An alanine on a strand of the target, an EndoU domain-containing protein from Paenibacillus, lay at the heart of the site covered by this nanobody. Its side chain is a mere methyl group, which leaves room for larger groups to approach.

Target sequence: FVQEHYINEMNGFGDVKGGKIEGTGNVRSSVISSEMEKKILDGQRKLPTKNELIGGHSPQINNVNPNYAVQEITVNADGTRKVKFTTQFPDGNLSNIKTSTLFPDSWSDSQIINGIKDTGNTASIGVRASDGATLHRGTVNGVQVEVIKIGDNVVSGYPTGGGATQLLSGFTAP

Starting nanobody: EVQLVESGGGVVQPGGSLRLSCVASRITKISEFMAWYRQTPGNQRDWLATIFLNGKEFYADSVKGRFTVSRDNAKNTVYLQMNSLRPEDTALYYCRDEDTGYWGQGTLVTVSS

The two are predicted to dock like this:
Amino acid sequence: FVQEHYINEMNGFGDVKGGKIEGTGNVRSSVISSEMEKKILDGQRKLPTKNELIGGHSPQINNVNPNYAVQEITVNADGTRKVKFTTQFPDGNLSNIKTSTLFPDSWSDSQIINGIKDTGNTASIGVRASDGATLHRGTVNGVQVEVIKIGDNVVSGYPTGGGATQLLSGFTAP
Amino acid sequence: EVQLVESGGGVVQPGGSLRLSCVASRITKISEFMAWYRQTPGNQRDWLATIFLNGKEFYADSVKGRFTVSRDNAKNTVYLQMNSLRPEDTALYYCRDEDTGYWGQGTLVTVSS
Repeated sequence: FVQEHYINEMNGFGDVKGGKIEGTGNVRSSVISSEMEKKILDGQRKLPTKNELIGGHSPQINNVNPNYAVQEITVNADGTRKVKFTTQFPDGNLSNIKTSTLFPDSWSDSQIINGIKDTGNTASIGVRASDGATLHRGTVNGVQVEVIKIGDNVVSGYPTGGGATQLLSGFTAP
Repeated sequence: EVQLVESGGGVVQPGGSLRLSCVASRITKISEFMAWYRQTPGNQRDWLATIFLNGKEFYADSVKGRFTVSRDNAKNTVYLQMNSLRPEDTALYYCRDEDTGYWGQGTLVTVSS
């Protein structure tokens, strides 16, 4: 049976039975909606009445981009960069300054998204009891990546900067 | 510890101009992000403009084209040039170090005929 449109971009979930896989069924998958891709890559305004940003991990967050101002804090050994940045929202307001770790400059947006999916397709290292979220951590092309999922849906994905060994707050080993 | 001191406020007629200054004292490192805000009684502080260390400028729509932010890093000073002033620009004007969150004490601008 083919999965149709059980996956919603921001708020739905699908019971994935291998969309392109017929007659077998059990394929681990990680789904990233287009809205979640924008959050991970460009950042997203958390609430329309506030200037707080969430996400924003693309190397396209740089000073050549006219919508961003970026202070580089650290270049990590794996080529990721810890930065402070701000961006102007469409309503003209400037975001609060956000500290973020960016994927290496050499990574394309598609490499970032695929790396997050690959990491999300691994076994979880933690579960958050409050909402059932799972935590996944792996290394993709030398970059340590963390991914949070609810079911198959990716709700967060980012580079750690390397060397992360502890679970995020709220997660416990399965 | 950073202290910010605004100056240059005063009374001006509509259509007039003022230049505000914000001097950072006791600073060992110049902040990357410096901003101007204003506040009328009983209201939140409204963001007006931010200037980044490399000279990038961002403006609120309400002041774009009339106000210009600038900085002199050698003097640890940020400026706000205000042109074509209107009565609704009457407010207490603050500078802010967006990296540390410190505010100045404010300088009063009154635009009235």

The binder's Phe33, Phe52, Lys56 and Phe58 gathered around that alanine, Ala69, while its Trp47 and Thr50 met Leu94 in a target loop. Numbering runs sequentially along each chain and follows no antibody scheme. All structures and outcomes here were computed, not measured. Each trial started from the best design so far, called the reference.

## Trial 1: position 53

In the binder's CDR2, leucine 53, which had no steady target contact, was changed to serine. The variant was predicted to perform better than the start and became the reference. Serine made no steady contact either, so the contacts do not explain the gain.

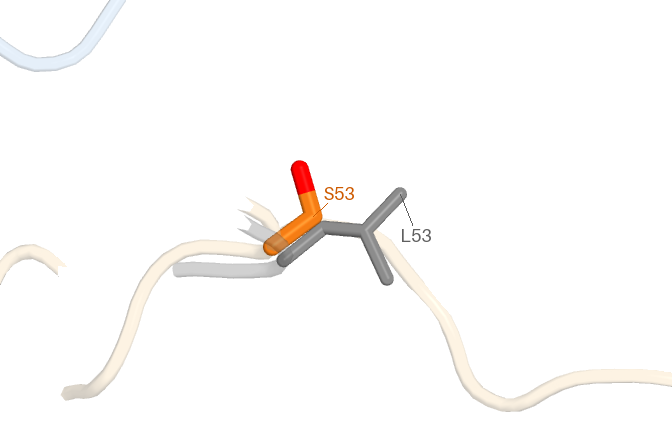
Leucine 53 (gray) to serine (orange), with no target residue (blue in other close-ups) near enough to draw. Dashes in these pictures mark polar contacts in a single prediction; the text goes by what most predictions agree on, which may be fewer bonds.

## Trial 2: positions 32 and 58

This trial changed glutamate 32 to tyrosine and phenylalanine 58 to tyrosine. The glutamate had touched the target's Gln71, and the phenylalanine its Ala69, Gln88 and Leu94. Predicted affinity fell sharply, and both changes were dropped.

Tyr32 still met Gln71, but Tyr58 lost Ala69, and neighbouring contacts shifted. The added hydroxyl may have displaced ring 58, though either change could be responsible.

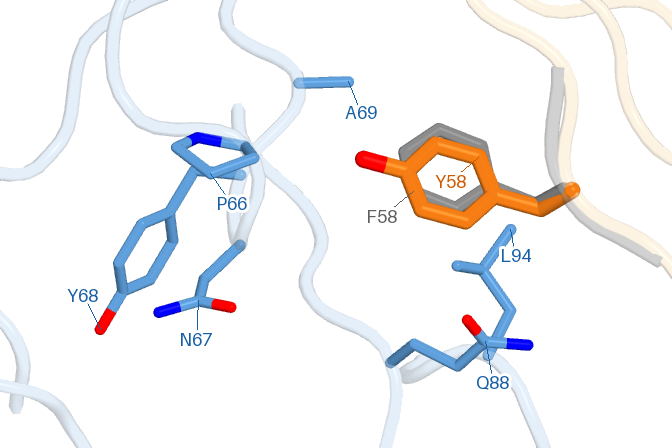
Phenylalanine 58 to tyrosine, with target residues including Ala69, Gln88 and Leu94.

## Trial 3: position 52

Phenylalanine 52, which lay along the target's Ala69, Val70 and Gln71, was changed to isoleucine. Bearing this change, the nanobody was expected to bind less strongly, so phenylalanine stayed.

Ile52 reached only Ala69, while the binder's Phe33 left Ala69 and picked up Gln71 and Lys84. A shorter, branched side chain probably could not span the strand as the flat ring had.

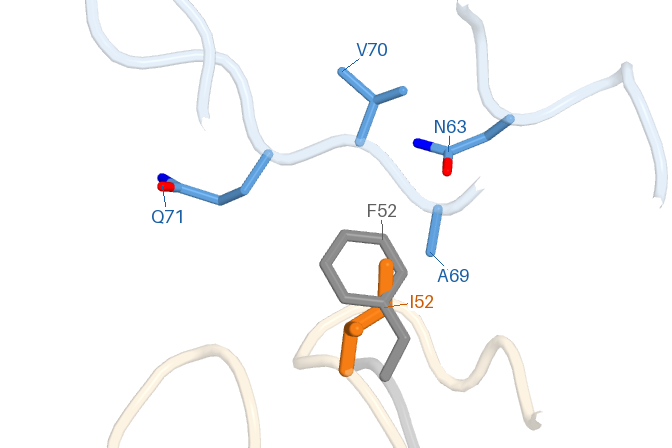
Phenylalanine 52 to isoleucine, beside the target's Asn63, Ala69, Val70 and Gln71.

## Trial 4: positions 32 and 56

Glutamate 32 to tyrosine, beside the target's Gln71, was paired with lysine 56 to asparagine. The lysine had touched Ala69 and hydrogen-bonded to the target backbone at Asn63, Asn65 and Tyr68. The modelled interface became far weaker, and the reference stood.

No reliable binding arrangement emerged. Asparagine may be too short to reach that backbone, but its effect was not isolated.

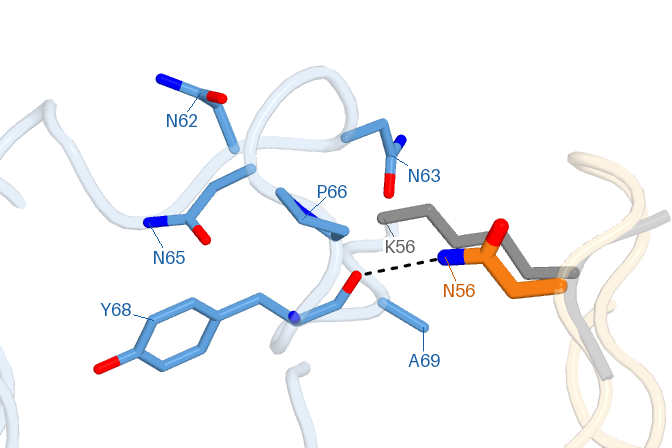
Lysine 56 to asparagine, near the target's Asn63, Asn65, Tyr68 and Ala69.

## Trial 5: position 99

In CDR3, aspartate 99 was changed to tryptophan. It had formed a salt bridge with the target's Lys84 at the start, but in the reference only grazed Gln71, Lys84 and Ile97. In predicted binding, this was a large step backward, and it was discarded.

The nanobody could not be placed with confidence. Perhaps the bulky indole did not fit at this edge of the interface.

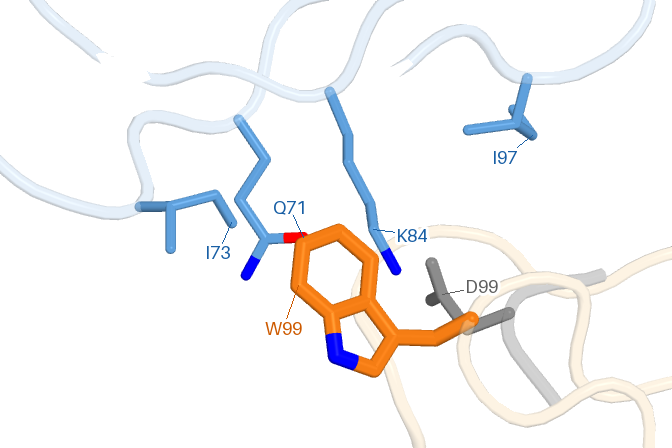
Aspartate 99 to tryptophan, with the target's Gln71, Ile73, Lys84 and Ile97.

## Trial 6: positions 53 and 100

The changes were serine 53 to leucine and threonine 100 to serine, at positions without steady target contact. The prediction was a worse binder, and neither was kept.

The new residues also lacked lasting contacts, leaving the loss unexplained at the interface. Undoing the first trial's change plausibly contributed.

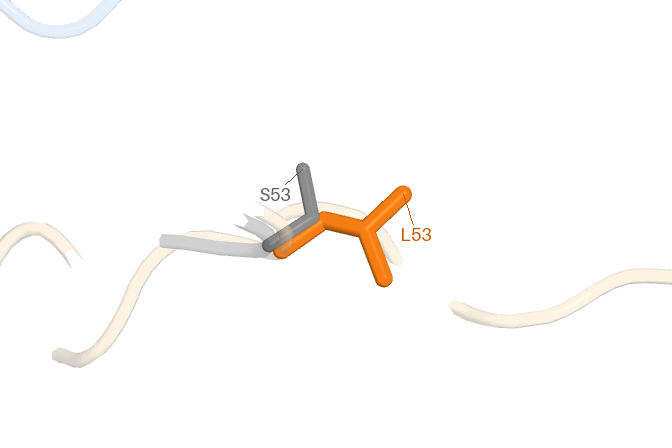
Serine 53 to leucine, with no target residue close enough to draw.

## Trial 7: positions 33 and 50

Phenylalanine 33 to leucine came with threonine 50 to isoleucine. The ring had rested against the target's Ala69, Thr86 and Ile97, and the threonine against Leu94. The variant was predicted to perform far worse than the reference and was set aside.

Its position on the target was uncertain. Leucine may have covered too little surface, or isoleucine may have crowded Leu94.

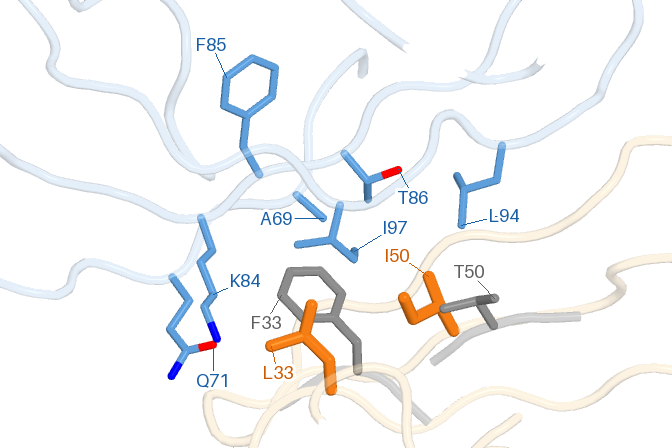
Phenylalanine 33 to leucine and threonine 50 to isoleucine, near the target's Ala69, Thr86, Leu94 and Ile97.

## Trial 8: positions 30 and 99

This trial changed isoleucine 30 to leucine and aspartate 99 to threonine. The isoleucine had no steady contact, and the aspartate brushed the target's Gln71, Lys84 and Ile97. Computed affinity rose, and both changes joined Ser53 in the reference.

Leu30 made no steady contact, and Thr99 only skimmed Ile97. Elsewhere, the binder's Phe33 gained Gln71 and its Lys56 lost Ala69. A subtle resettling of the loops could explain the gain, but neither change can be credited alone.

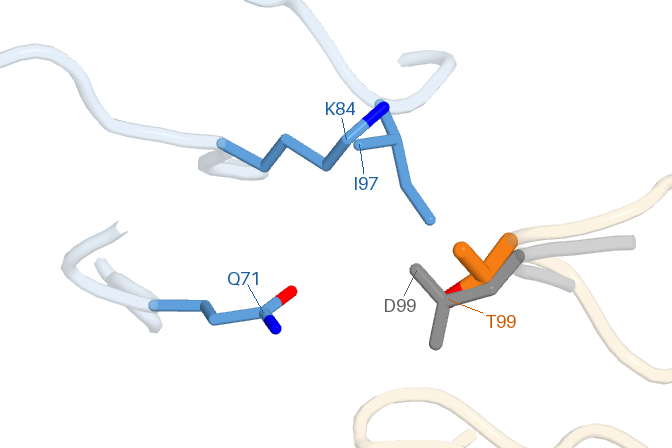
Aspartate 99 to threonine, beside the target's Gln71, Lys84 and Ile97.

## Trial 9: position 33

In CDR1, phenylalanine 33 was changed to tryptophan. By then its ring touched the target's Ala69, Gln71, Lys84, Thr86 and Ile97. With this change, the nanobody was predicted to bind more strongly, and it became the reference.

Trp33 kept those contacts, reached Phe85 and hydrogen-bonded to Thr86. The indole likely suited this patch because it offers both a broader face to lay across the strands and an NH group that can donate a hydrogen bond.

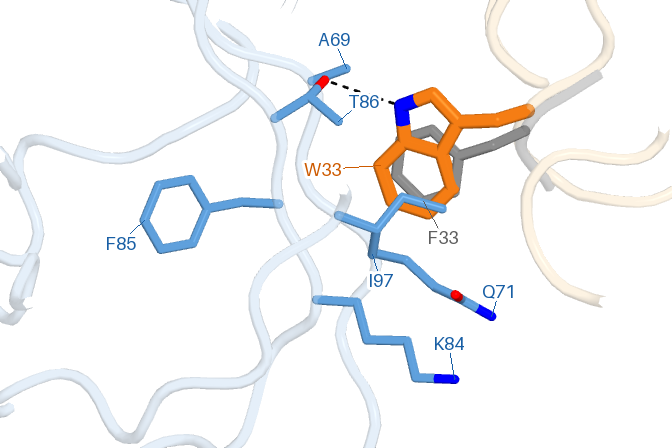
Phenylalanine 33 to tryptophan, among the target's Ala69, Gln71, Lys84, Phe85, Thr86 and Ile97.

## Trial 10: positions 33 and 99

Tryptophan 33 to glutamine was combined with threonine 99 to tyrosine. The tryptophan had covered the patch around the target's Thr86, while the threonine lightly touched Lys84 and Ile97. The computed interface became much weaker, so the reference was retained.

No dependable arrangement was found. Glutamine can form hydrogen bonds but probably could not replace the aromatic face. Tyrosine may also have been too bulky at 99, as suspected for tryptophan.

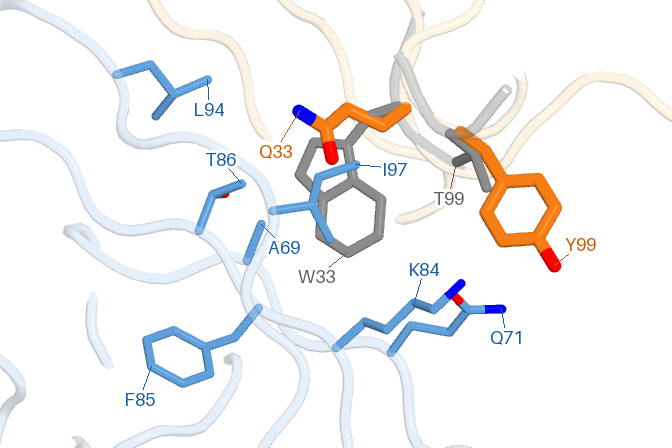
Tryptophan 33 to glutamine and threonine 99 to tyrosine, laid onto the earlier pose near the target's Lys84, Thr86 and Ile97.

## Trial 11: positions 56 and 98

The changes were lysine 56 to glutamate and glutamate 98 to tryptophan. Lys56 had bonded to the target backbone at Asn63, Asn65 and Tyr68, whereas Glu98 scarcely reached Ile97. For predicted binding, the pair was a major setback and was rejected.

The nanobody sat differently, with Glu56 hydrogen-bonding to the target's Gln71 and Trp98 against Tyr68, Ala69 and Leu94. Glutamate cannot donate hydrogen bonds to backbone carbonyls as lysine can, which may have released an anchor, though the tryptophan could also have driven the move.

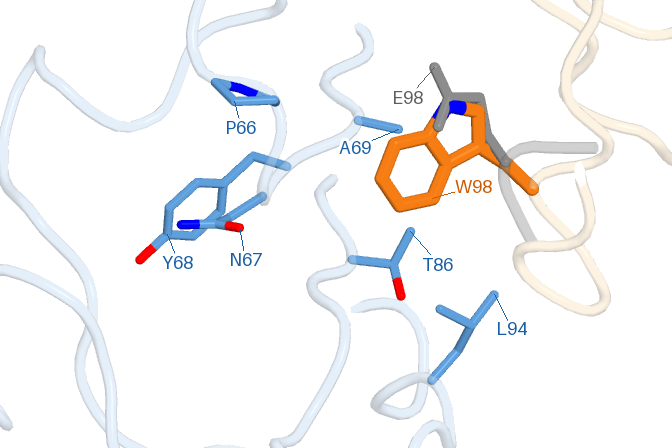
Glutamate 98 to tryptophan, with the old binder laid onto the new pose near the target's Tyr68, Ala69 and Leu94.

## Trial 12: position 52

Phenylalanine 52, still against the target's Ala69, Val70 and Gln71, was changed to glycine. The result was a far worse predicted binder, and the ring stayed.

Gly52 had no steady contact, and the binder's Trp33 lost its hydrogen bond to Thr86. New contacts from its Asn54 to Asn63 and its Lys56 to Ala69 did not compensate. As with isoleucine, removing the ring apparently both uncovered the strand and disturbed position 33.

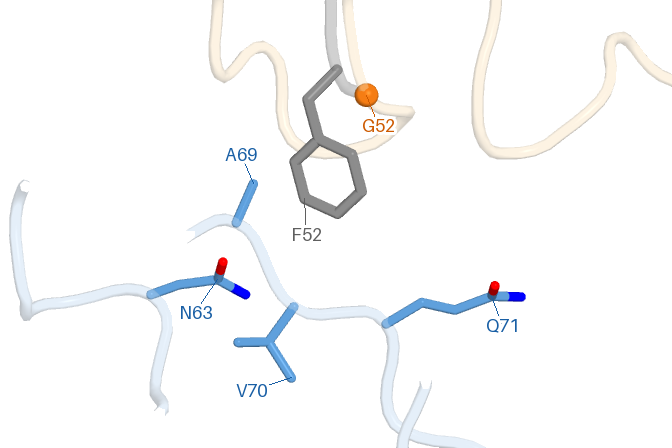
Phenylalanine 52 to glycine, beside the target's Asn63, Ala69, Val70 and Gln71.

## Trial 13: position 56

Lysine 56, hydrogen-bonded to the target backbone at Asn63, Asn65 and Tyr68, was changed to tyrosine. This variant was predicted to perform far worse than the reference and was not kept.

It had no trustworthy placement. Because this change came alone, it gave the clearest evidence for lysine, whose flexible chain and charged tip can probably engage several backbone carbonyls in a way a rigid phenol cannot.

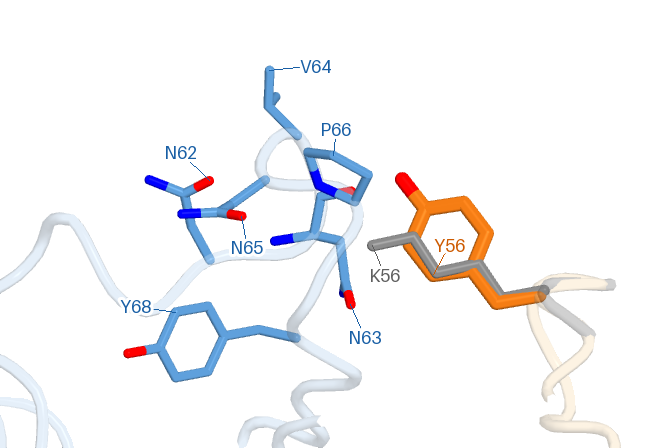
Lysine 56 to tyrosine, laid onto the earlier pose near the target's Asn63, Asn65 and Tyr68.

## Trial 14: position 58

Phenylalanine 58, nestled against the target's Ala69, Gln88 and Leu94, was changed to threonine. Expected affinity dropped steeply, and the reference held.

The modelled complex was too uncertain to reveal new contacts. Small, polar threonine presumably could not bridge the nonpolar side chains of Ala69 and Leu94.

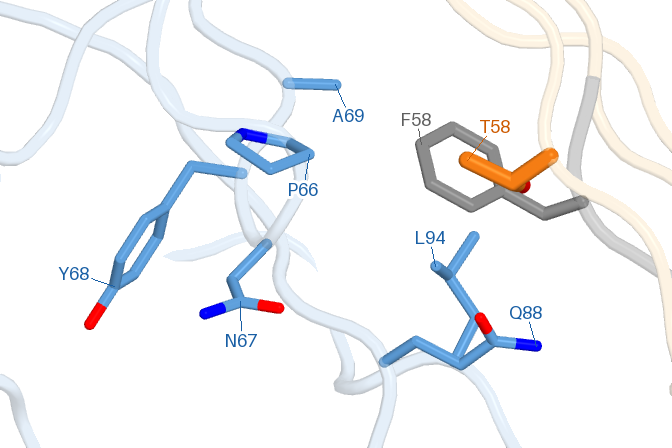
Phenylalanine 58 to threonine, with target residues including Ala69, Gln88 and Leu94.

## Trial 15: positions 56 and 58

Lysine 56 to glutamine was paired with phenylalanine 58 to leucine. The lysine had held the target backbone around Asn65, and the ring had met Ala69, Gln88 and Leu94. Carrying both changes, the nanobody was predicted to bind far less strongly, and neither was adopted.

It moved to another surface, where Gln56 touched the target's Gly151 and hydrogen-bonded to Asp152 and Asn153, and Leu58 met Ile150. The move suggests a lost grip on the original site, without showing which change mattered more.

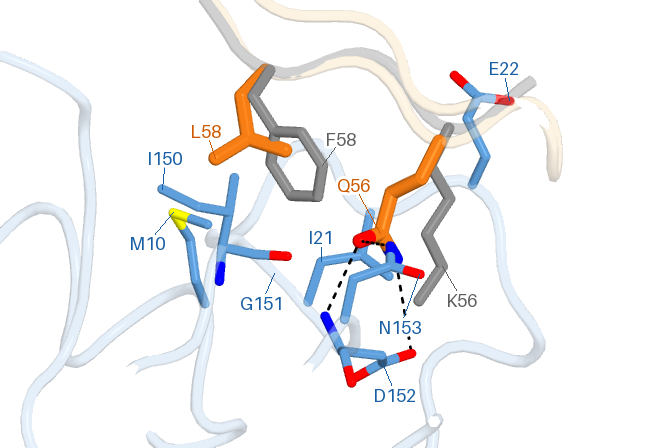
Lysine 56 to glutamine and phenylalanine 58 to leucine, with the old binder laid onto the new pose near the target's Ile150, Gly151, Asp152 and Asn153.

## The resulting design

The best design came from trial 9 and carried Leu30, Trp33, Ser53 and Thr99. It was predicted to bind far better than the start, with a confidently modelled interface.

Final sequence: EVQLVESGGGVVQPGGSLRLSCVASRITKLSEWMAWYRQTPGNQRDWLATIFSNGKEFYADSVKGRFTVSRDNAKNTVYLQMNSLRPEDTALYYCRDETTGYWGQGTLVTVSS

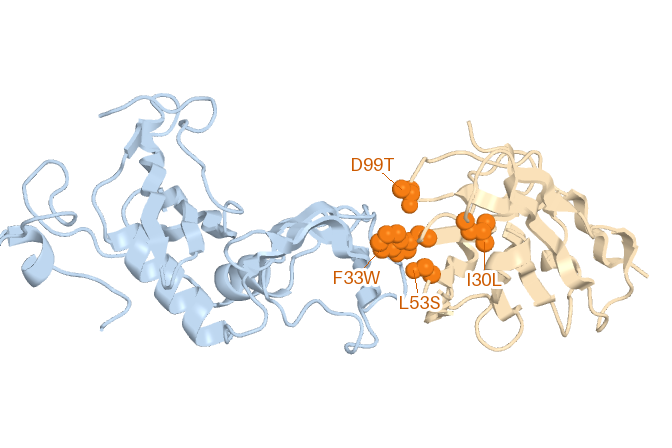
The final complex, with the target pale blue, the binder pale orange and side chains that differ from the start as orange spheres.

For this target, the predictions favored aromatic binder residues around Ala69: tryptophan at 33 to cover the strands and bond to Thr86, phenylalanine at 52 along Val70 and Gln71, and phenylalanine at 58 reaching Gln88 and Leu94. They also favored lysine at 56 to hold the target backbone. The binder's Glu32, Trp47 and Thr50 completed the interface but were never varied alone.

Outside that core, serine was preferred to leucine at 53, and Leu30 with Thr99 helped as a pair. The predictions argued against shrinking the central rings, replacing Lys56 or putting a bulky aromatic at 99.